Nanobody Substitutions Against the Transcriptional Repressor SdpR

Target, the bacterial transcriptional repressor SdpR (possibly one domain of it): MNEVFKALSDPTRRRIIQLLGHGERTAGELAASFDMTKPSMSHHFAVLKEAGLIVSRREGQQIFYALNTTVMEDVLARIWDLFGGAESKGRSDT
Starting binder, a nanobody: QVQLQESGGGSVQAGGSLKLSCAASGRDLFLFSIGWFRQAPGQDREFVATIGLRRRTDYADSVKGRFTISRDNAKNTGYLQMNSLKPEDTAVYYCAAGPPRRSRSESYYPYWGQGTQVTVSS

The two are predicted to dock like this:
């Protein structure tokens, strides 16, 4: 869990997760969404992969990234326990 | 907070099909499980179908084999395909969103749409 939070402490990596939440993307598509060098983007991908948050597959000459839905489910459930539960308790004053 | 809007309801003859949509706004739907519930007049709201982040599904016995729940995270939308509709399927159908693991329990879902009417005539 600490590795996951460390990986998500960076705003670029959080944005990568958000983009991948809408579907898988190529490394090129992700890089095009940011004003960054390829080595900088590759570092972010490596950090997210090491934390288990994303997976990759090769299709021809392209690398596709997707969310690891098993890890994401666990992470989001824990976040719900910390924060979303208070918002989601159906409080009458909302 | 997430806002949910159902669409695709209407009237259909028995044996027909409808596809309901649940469009999300405010937050990305990939953060949530999606549930469909229904309520006929004078009845308690009942579970219909649910789908989690891993796309594992569960269905009420009364709709199993006839209804299919799905999600399209790219469009921020959940779906309920309803085939072989029966008059007893007549109800207001509600979309719900909750924590990422799926559940049959309506109390699991803090966010609800306004509902869409489905009427199946004999």
């Amino acid at each position: 869990m600490n590795e996951v939070f460390k990986a998500l402490s960076d705003p670029t990596r959080r944005r990568i997760i958000q983009l991948l939440g809408h579907g898988e993307r190529t490394a090129g598509e992700l890089a095009a969404s940011f004003d960054m060098t390829k080595p900088s983007m590759s570092h972010h991908f490596a950090v997210l992969k090491e934390a288990g948050l994303i997976v990759s597959r090769r299709e021809g000459q392209q690398i596709f990234y997707a969310l690891n839905t098993t890890v994401m489910e666990d992470v989001l459930a824990r976040i719900w326990d910390l924060f979303g539960g208070a918002e989601s308790k159906g409080r009458s004053d909302t | 907070q997430v806002q949910l809007q159902e669409s695709g309801g209407g009237s259909v003859q028995a044996g027909g099909s409808l596809k309901l949509s649940c469009a999300a706004s405010g937050r990305d739907l990939f953060l949530f499980s999606i549930g469909w519930f229904r309520q006929a007049p004078g009845q308690d709201r009942e579970f219909v179908a649910t789908i989690g982040l891993r796309r594992r599904t569960d269905y009420a016995d009364s709709v199993k084999g006839r209804f299919t729940i799905s999600r399209d995270n790219a469009k921020n939308t959940g779906y309920l395909q309803m085939n072989s509709l029966k008059p007893e399927d007549t109800a207001v159908y509600y979309c719900a969103a909750g924590p990422p693991r799926r559940s049959r329990s309506e109390s699991y879902y803090p966010y609800w749409g306004q509902g869409t009417q489905v009427t199946v005539s004999s």

Numbering is sequential along each chain. Every structure and outcome below is a prediction model's view of the interface; none is a laboratory measurement.

The target's site lies mostly on helices, with L67 contributed by a strand. It mixes greasy residues (I17, M72, L76, A77), polar ones (Q18, H22, T69, T70), two acids (E73, D74) and a broad aromatic, W80. In the starting model, three binder loops cover it. From CDR1, D28 hydrogen-bonds to Q18 and H22, F30 sits against Q18, G21 and L67, L31 meets L76, and F32 meets W80. From CDR2, L53 rests on E73, while R54 touches T69, T70 and E73. From CDR3, P99 and P100 reach W80, P100 also covers E73, L76 and A77, and R101 forms a salt bridge with D74. The framework residues N73 and A74 hydrogen-bond to H22 through their backbones.

Each trial below alters the incumbent, meaning the best design so far, and is compared with it.

1. What does a small hydroxyl side chain do in CDR2, in the substitution G52→S? Prediction: the variant is a far better predicted binder and becomes the incumbent. G52 has no steady contact with the target, whereas S52 hydrogen-bonds to E73. The pose also shifts: L53 now touches T69, and R54 adds a backbone hydrogen bond to E73 and a side-chain one to the backbone of D93. A likely reason is that serine offers a polar group to an acid where glycine has no side chain.

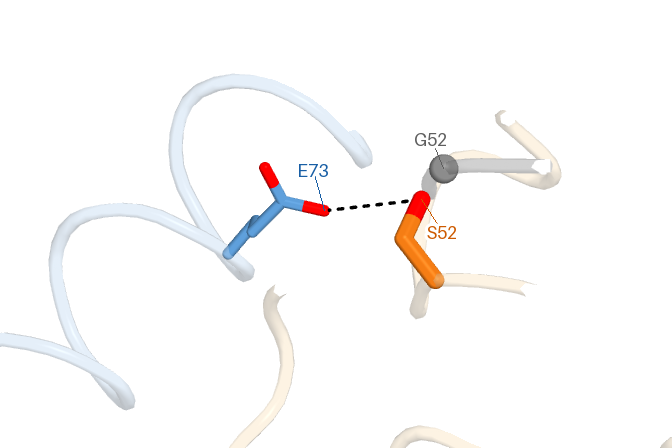
Close-up of G52→S with the old side chain in gray, the new one in orange and target residue E73 in blue. Dashes in these pictures mark polar contacts in a single prediction; the description keeps to bonds found in a majority of the models.

2. Can CDR1 take a tyrosine and CDR3 a leucine together, as F30→Y with P100→L? Prediction: binding is much weaker, and the incumbent stays. F30 had rested on Q18, G21 and L67, and P100 on E73, L76 and A77. The model finds no placement it trusts for the variant, so its new contacts cannot be read. Nor can the loss be assigned to either substitution, since they were made together.

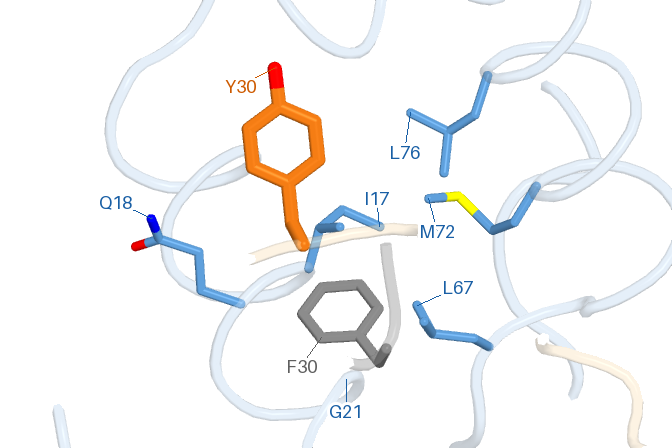
Close-up of F30→Y, laid onto the earlier design's pose, with target residues I17, Q18, G21, L67, M72 and L76.

3. What if two arginines go at once, through R54→L in CDR2 and R101→E in CDR3? Prediction: the pair is far inferior by the score, so the incumbent is kept. R54 had contacted T69, T70 and E73, with several hydrogen bonds, and R101 had a salt bridge with D74. No reliable pose emerges for the variant. One plausible cause is charge: two positive side chains leave an acidic patch, and one is replaced by a negative one. The separate contributions remain unknown.

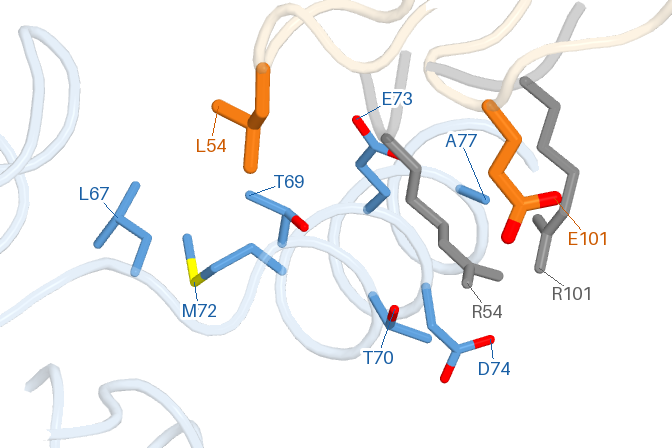
Close-up of R54→L and R101→E with target residues L67, T69, T70, M72, E73, D74 and A77.

4. How does a larger aromatic fare in CDR1, in F30→W? Prediction: this substitution is predicted to strengthen binding, and the variant becomes the incumbent. F30 had touched Q18, G21 and L67. W30 keeps G21 and L67, gives up Q18, and adds I17 and M72. The gain probably reflects tryptophan's larger greasy surface, which now meets more of the target's nonpolar residues.

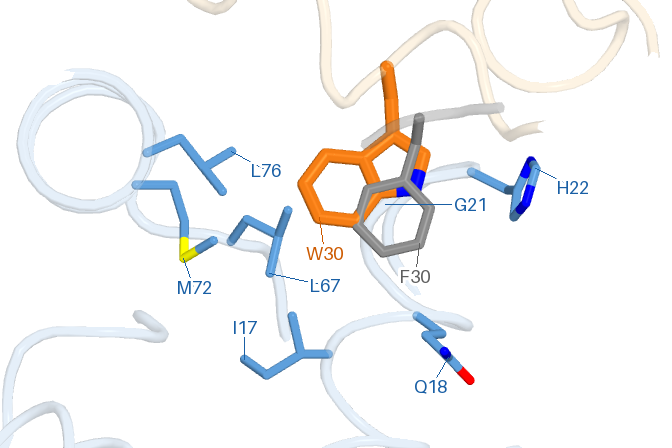
Close-up of F30→W with target residues I17, Q18, G21, H22, L67, M72 and L76.

5. Does CDR3 need its first proline, or will the smaller alanine of P99→A do? Prediction: the variant is a far poorer predicted binder and is set aside. A99 still touches W80, as P99 did, and L53 even gains a backbone hydrogen bond to E73. However, the neighboring P100 loses its contact with E73. Alanine is smaller and more flexible than proline, which may leave this stretch of the loop less well held.

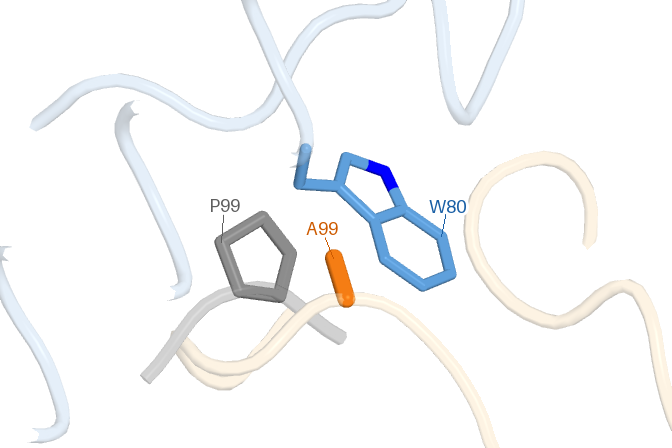
Close-up of P99→A with target residue W80.

6. What follows from putting methionine in CDR1 and leucine in CDR3, as L31→M with P100→L? Prediction: binding is weakened greatly, and the incumbent stands. L31 had touched L76, while P100 had covered E73, L76, A77 and W80. The variant's pose is too uncertain to show what replaces those contacts. Both new side chains are greasy, so loss of greasy character is not an obvious explanation, and the two effects cannot be separated.

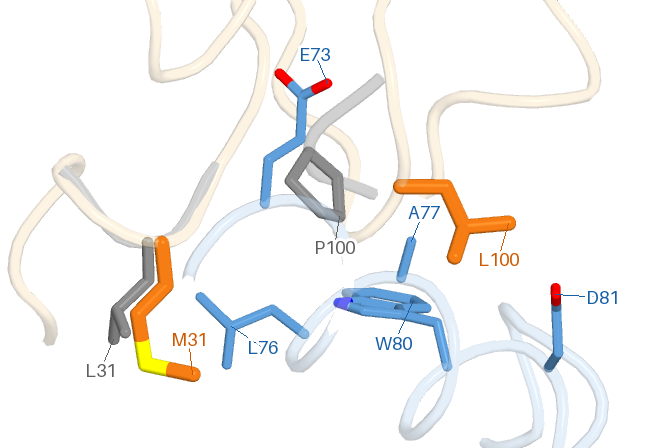
Close-up of L31→M and P100→L, laid onto the earlier design's pose, with target residues E73, L76, A77, W80 and D81.

7. Is the hydroxyl of a CDR3 tyrosine important, as tested by Y111→F? Prediction: the score is essentially unchanged, and the incumbent is retained. Y111 only grazes W80, and F111 does the same. The hydroxyl therefore seems to contribute little here, which fits a side chain at the margin of the interface.

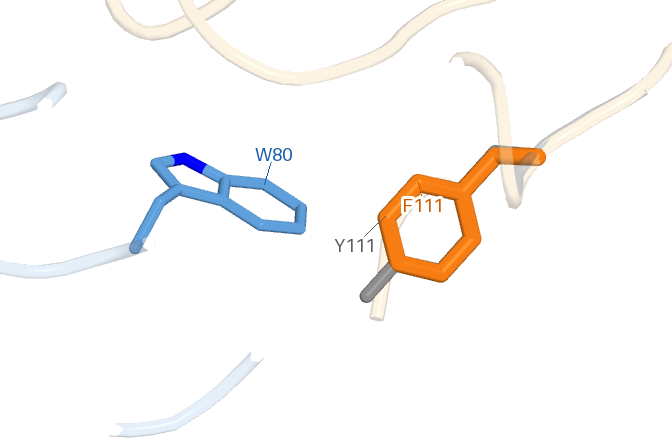
Close-up of Y111→F, the old binder laid onto the new pose, with target residue W80.

8. What happens if CDR2 returns to glycine, through S52→G, now that W30 is in place? Prediction: the variant is far inferior by the score and is not carried forward. The hydrogen bond from S52 to E73 disappears, and G52 has no steady contact to offer instead. The pose moves, L53 leaves T69, and R54 loses its backbone hydrogen bond to E73. This mirrors trial 1 and again suggests that a small polar side chain suits this spot beside an acid.

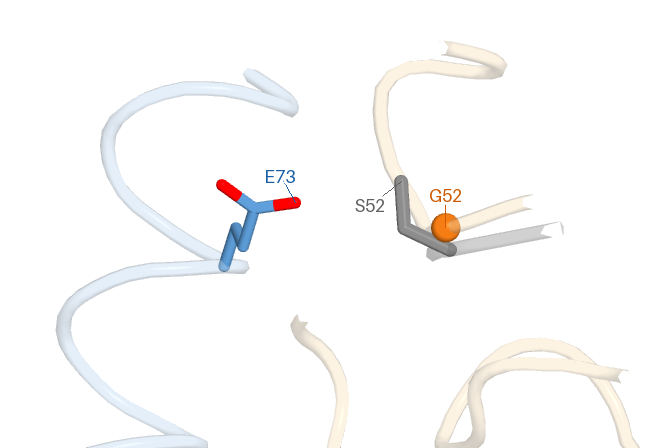
Close-up of S52→G with target residue E73.

9. Can CDR1 take a proline while CDR2 trades its long arginine for a serine, as L31→P with R54→S? Prediction: the double variant is a better predicted binder and becomes the incumbent. P31 only brushes L76, which L31 had touched more firmly. S54 gives up T70 but stays against T69 and E73, with both side-chain and backbone hydrogen bonds to E73. L53 gains M72 and a backbone hydrogen bond to E73, while P110 leaves W80. Serine's short polar side chain plausibly suits E73, but the credit cannot be divided between the two substitutions.

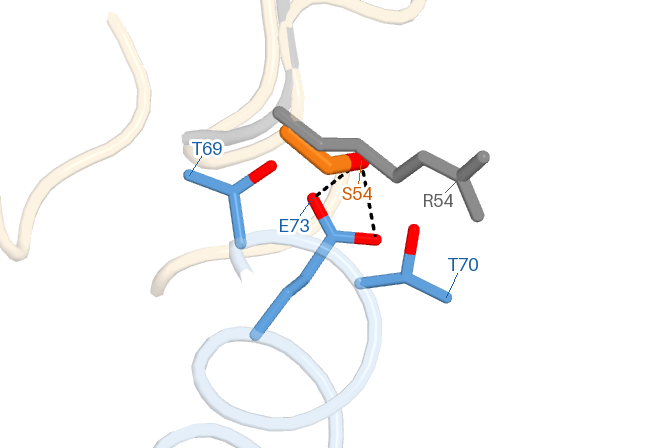
Close-up of R54→S with target residues T69, T70 and E73.

10. Would a longer polar side chain serve CDR2 better, in S52→Q? Prediction: binding becomes much weaker, leaving the incumbent in place. Q52 keeps a hydrogen bond to E73 and also rests against it, yet S54 loses its own packing there. Glutamine's extra bulk may crowd a spot that serine fills neatly, so a polar group alone is not enough.

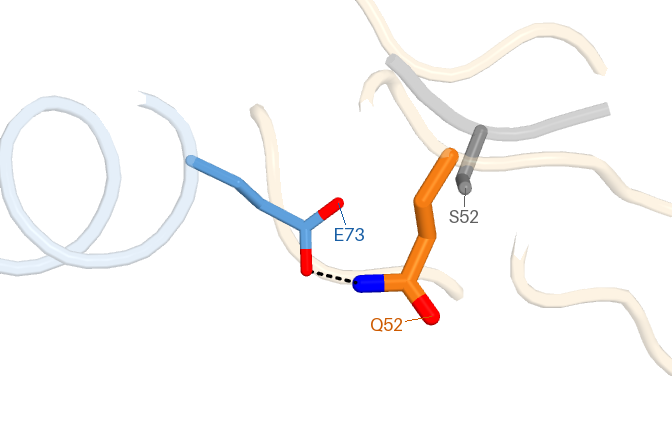
Close-up of S52→Q with target residue E73.

11. Does a branched greasy residue work in CDR3, in P100→V? Prediction: the substitution is predicted to weaken binding severely, and it is dropped. V100 still covers E73, L76 and A77 but no longer reaches W80. Elsewhere, W30 leaves M72, and R101 loses its salt bridge with D74. Valine is greasy but lacks proline's rigid ring, which may be what this position needs.

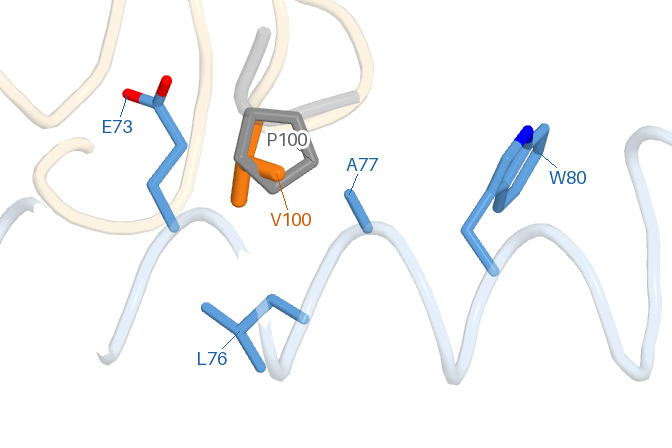
Close-up of P100→V with target residues E73, L76, A77 and W80.

12. What if the same position has no side chain at all, in P100→G? Prediction: a far poorer predicted binder results, and the incumbent remains. Where P100 had covered E73, L76, A77 and W80, G100 merely grazes E73. The pose shifts, and L53 loses its backbone hydrogen bond to E73. Glycine brings neither greasy surface nor stiffness, a likely double loss.

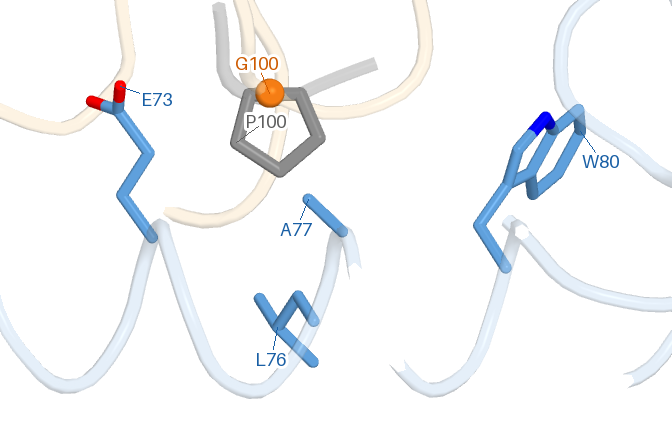
Close-up of P100→G with target residues E73, L76, A77 and W80.

13. Could a positive charge at this CDR3 position exploit the nearby acid, in P100→K? Prediction: the variant scores far below the incumbent, which is kept. K100 touches only W80, so contact with E73, L76 and A77 is gone. W30 also leaves M72, and S54 no longer rests against E73. A long, flexible, charged side chain seems a poor substitute for a compact one among greasy residues.

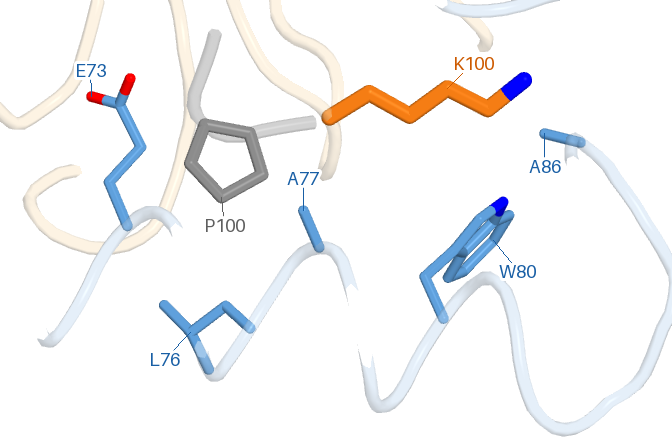
Close-up of P100→K with target residues E73, L76, A77, W80 and A86.

14. Does arginine, also positive but with a different head group, behave differently there, in P100→R? Prediction: binding is again far weaker, and the design does not advance. The model offers no dependable placement for R100, so only the old contacts with E73, L76, A77 and W80 can be described. Arginine's size and charge may suit this mostly greasy spot badly, as with lysine.

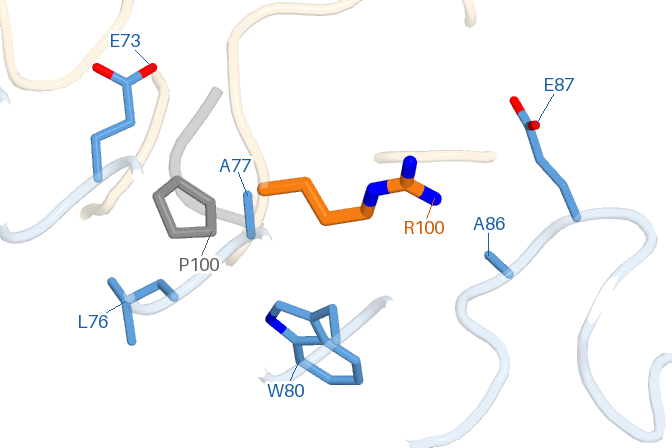
Close-up of P100→R with target residues E73, L76, A77, W80, A86 and E87.

15. What does one additional methyl group do in CDR2, in S54→T? Prediction: the variant is greatly inferior by the score, and the incumbent holds. S54 had rested on T69 and E73 and hydrogen-bonded to E73. For T54 the pose is unreliable. Threonine retains a hydroxyl, so that group alone does not secure the position; the contacts do not explain why the change costs so much.

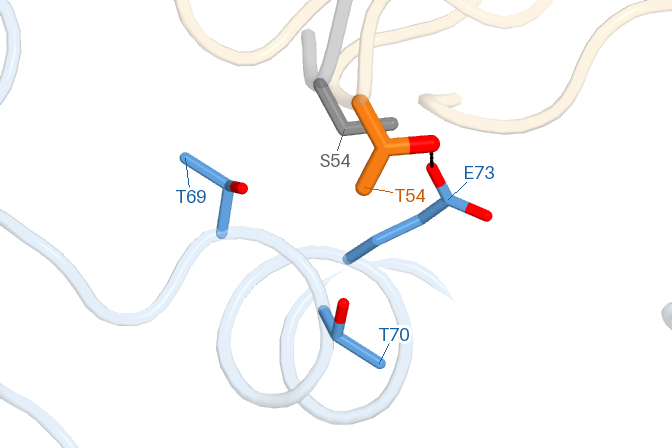
Close-up of S54→T with target residues T69, T70 and E73.

16. Can a small greasy residue replace the CDR1 aromatic, in W30→V? Prediction: the substitution makes a far poorer predicted binder and is rejected. W30 had spanned I17, G21, L67 and M72, and no trustworthy pose shows what V30 would touch. Valine is greasy too, but much smaller and not aromatic, so it probably cannot cover the same surface.

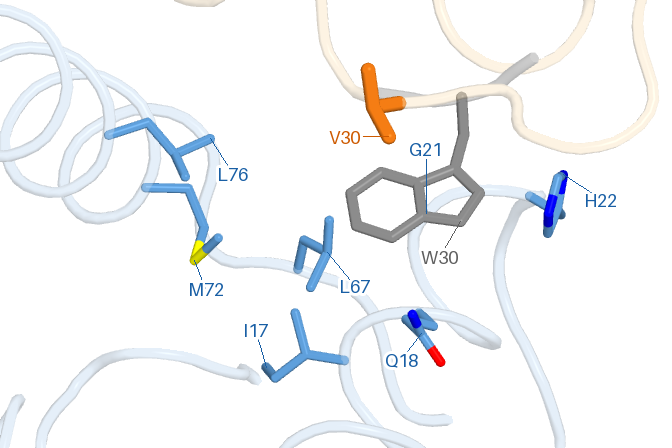
Close-up of W30→V with target residues I17, Q18, G21, H22, L67, M72 and L76.

17. How does CDR2 respond to a ring with polar nitrogens, in L53→H? Prediction: binding is weaker, though the drop is less severe than in many trials, and the incumbent stays. H53 keeps T69, M72, E73 and the backbone hydrogen bond to E73, and adds L76. P31 also meets L76 more firmly, while W30 swaps M72 for H22. More contacts do not mean a better score here; histidine's greater polarity may fit less well beside M72.

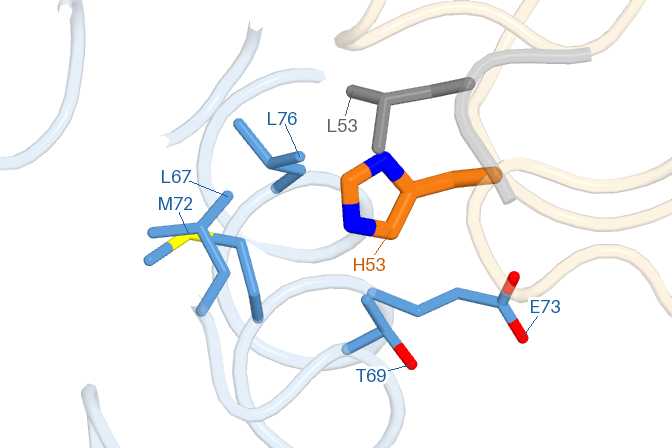
Close-up of L53→H with target residues L67, T69, M72, E73 and L76.

18. What if CDR1 takes isoleucine and CDR3 an aromatic, as P31→I with P100→Y? Prediction: the pair is much the poorer predicted binder, and the incumbent is unchanged. I31 does gain firm contact with L76. Y100, however, touches only L76 and A77, losing E73 and W80. P99 leaves W80, L53 no longer packs against E73, and A74 loses its backbone pairing with H22. Tyrosine's bulk may disturb the loop, but the two substitutions are not tested apart.

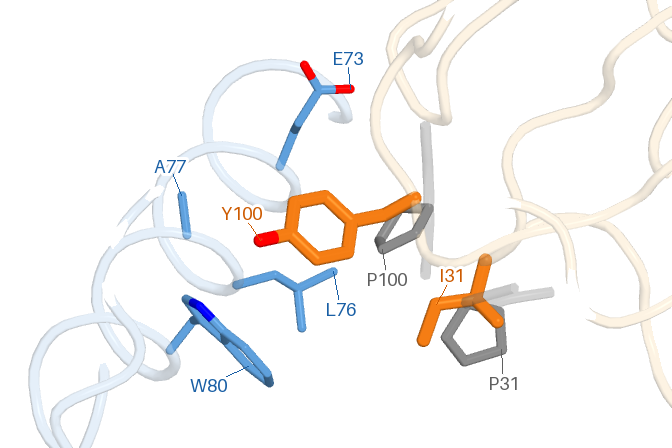
Close-up of P31→I and P100→Y with target residues E73, L76, A77 and W80.

19. Can a CDR1 tyrosine accompany an alanine in CDR3, as F32→Y with P99→A? Prediction: the double variant is predicted to weaken binding, and the incumbent is kept. Y32 touches W80 more firmly than F32 did, A99 still meets it, and P110 returns to it. Against that, S54 and P100 both lose their packing on E73. Extra contact with W80 does not appear to make up for this, though neither substitution can be blamed alone.

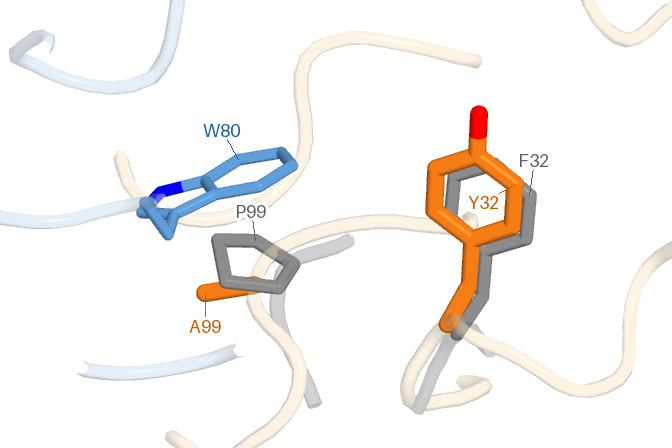
Close-up of F32→Y and P99→A with target residue W80.

The overall best is the incumbent from trial 9, which carries F30→W, L31→P, G52→S and R54→S. It is a far better predicted binder than the starting design, and its modelled interface is confident.

Final binder: QVQLQESGGGSVQAGGSLKLSCAASGRDLWPFSIGWFRQAPGQDREFVATISLSRRTDYADSVKGRFTISRDNAKNTGYLQMNSLKPEDTAVYYCAAGPPRRSRSESYYPYWGQGTQVTVSS

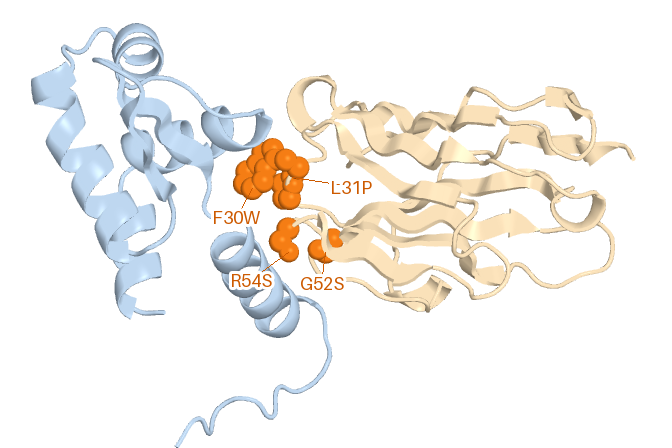
The whole final complex, with the target in pale blue, the binder in pale orange and the side chains that differ from the start as orange spheres.

What does this target want from a binder? The predictions favor a large aromatic at position 30, where tryptophan covers I17, G21, L67 and M72. Phenylalanine serves less well and valine fails; tyrosine was tried only alongside another substitution. At position 52 they favor a small polar side chain for E73: glycine offers too little and glutamine appears too large. Position 53 prefers greasy leucine to histidine.

Serine at position 54 also suits E73, but it arrived with L31→P, so its own share is unsettled. Threonine is a poor replacement there. Proline at position 31 carries the same doubt.

In CDR3, the predictions favor keeping P99 against W80 and P100 across E73, L76, A77 and W80. Every replacement tried at position 100 scores far worse, whether greasy, tiny, charged or aromatic, although leucine and tyrosine were tested only in pairs. R101 is best left positive opposite D74, a cautious lesson because its reversal was tested together with R54→L. Position 111, at the edge, tolerates either tyrosine or phenylalanine.

The things to avoid are bulk at position 52, a small side chain at position 30, and any loosening of the two prolines. Contact counts alone are a weak guide, since some variants keep or gain contacts and still score worse.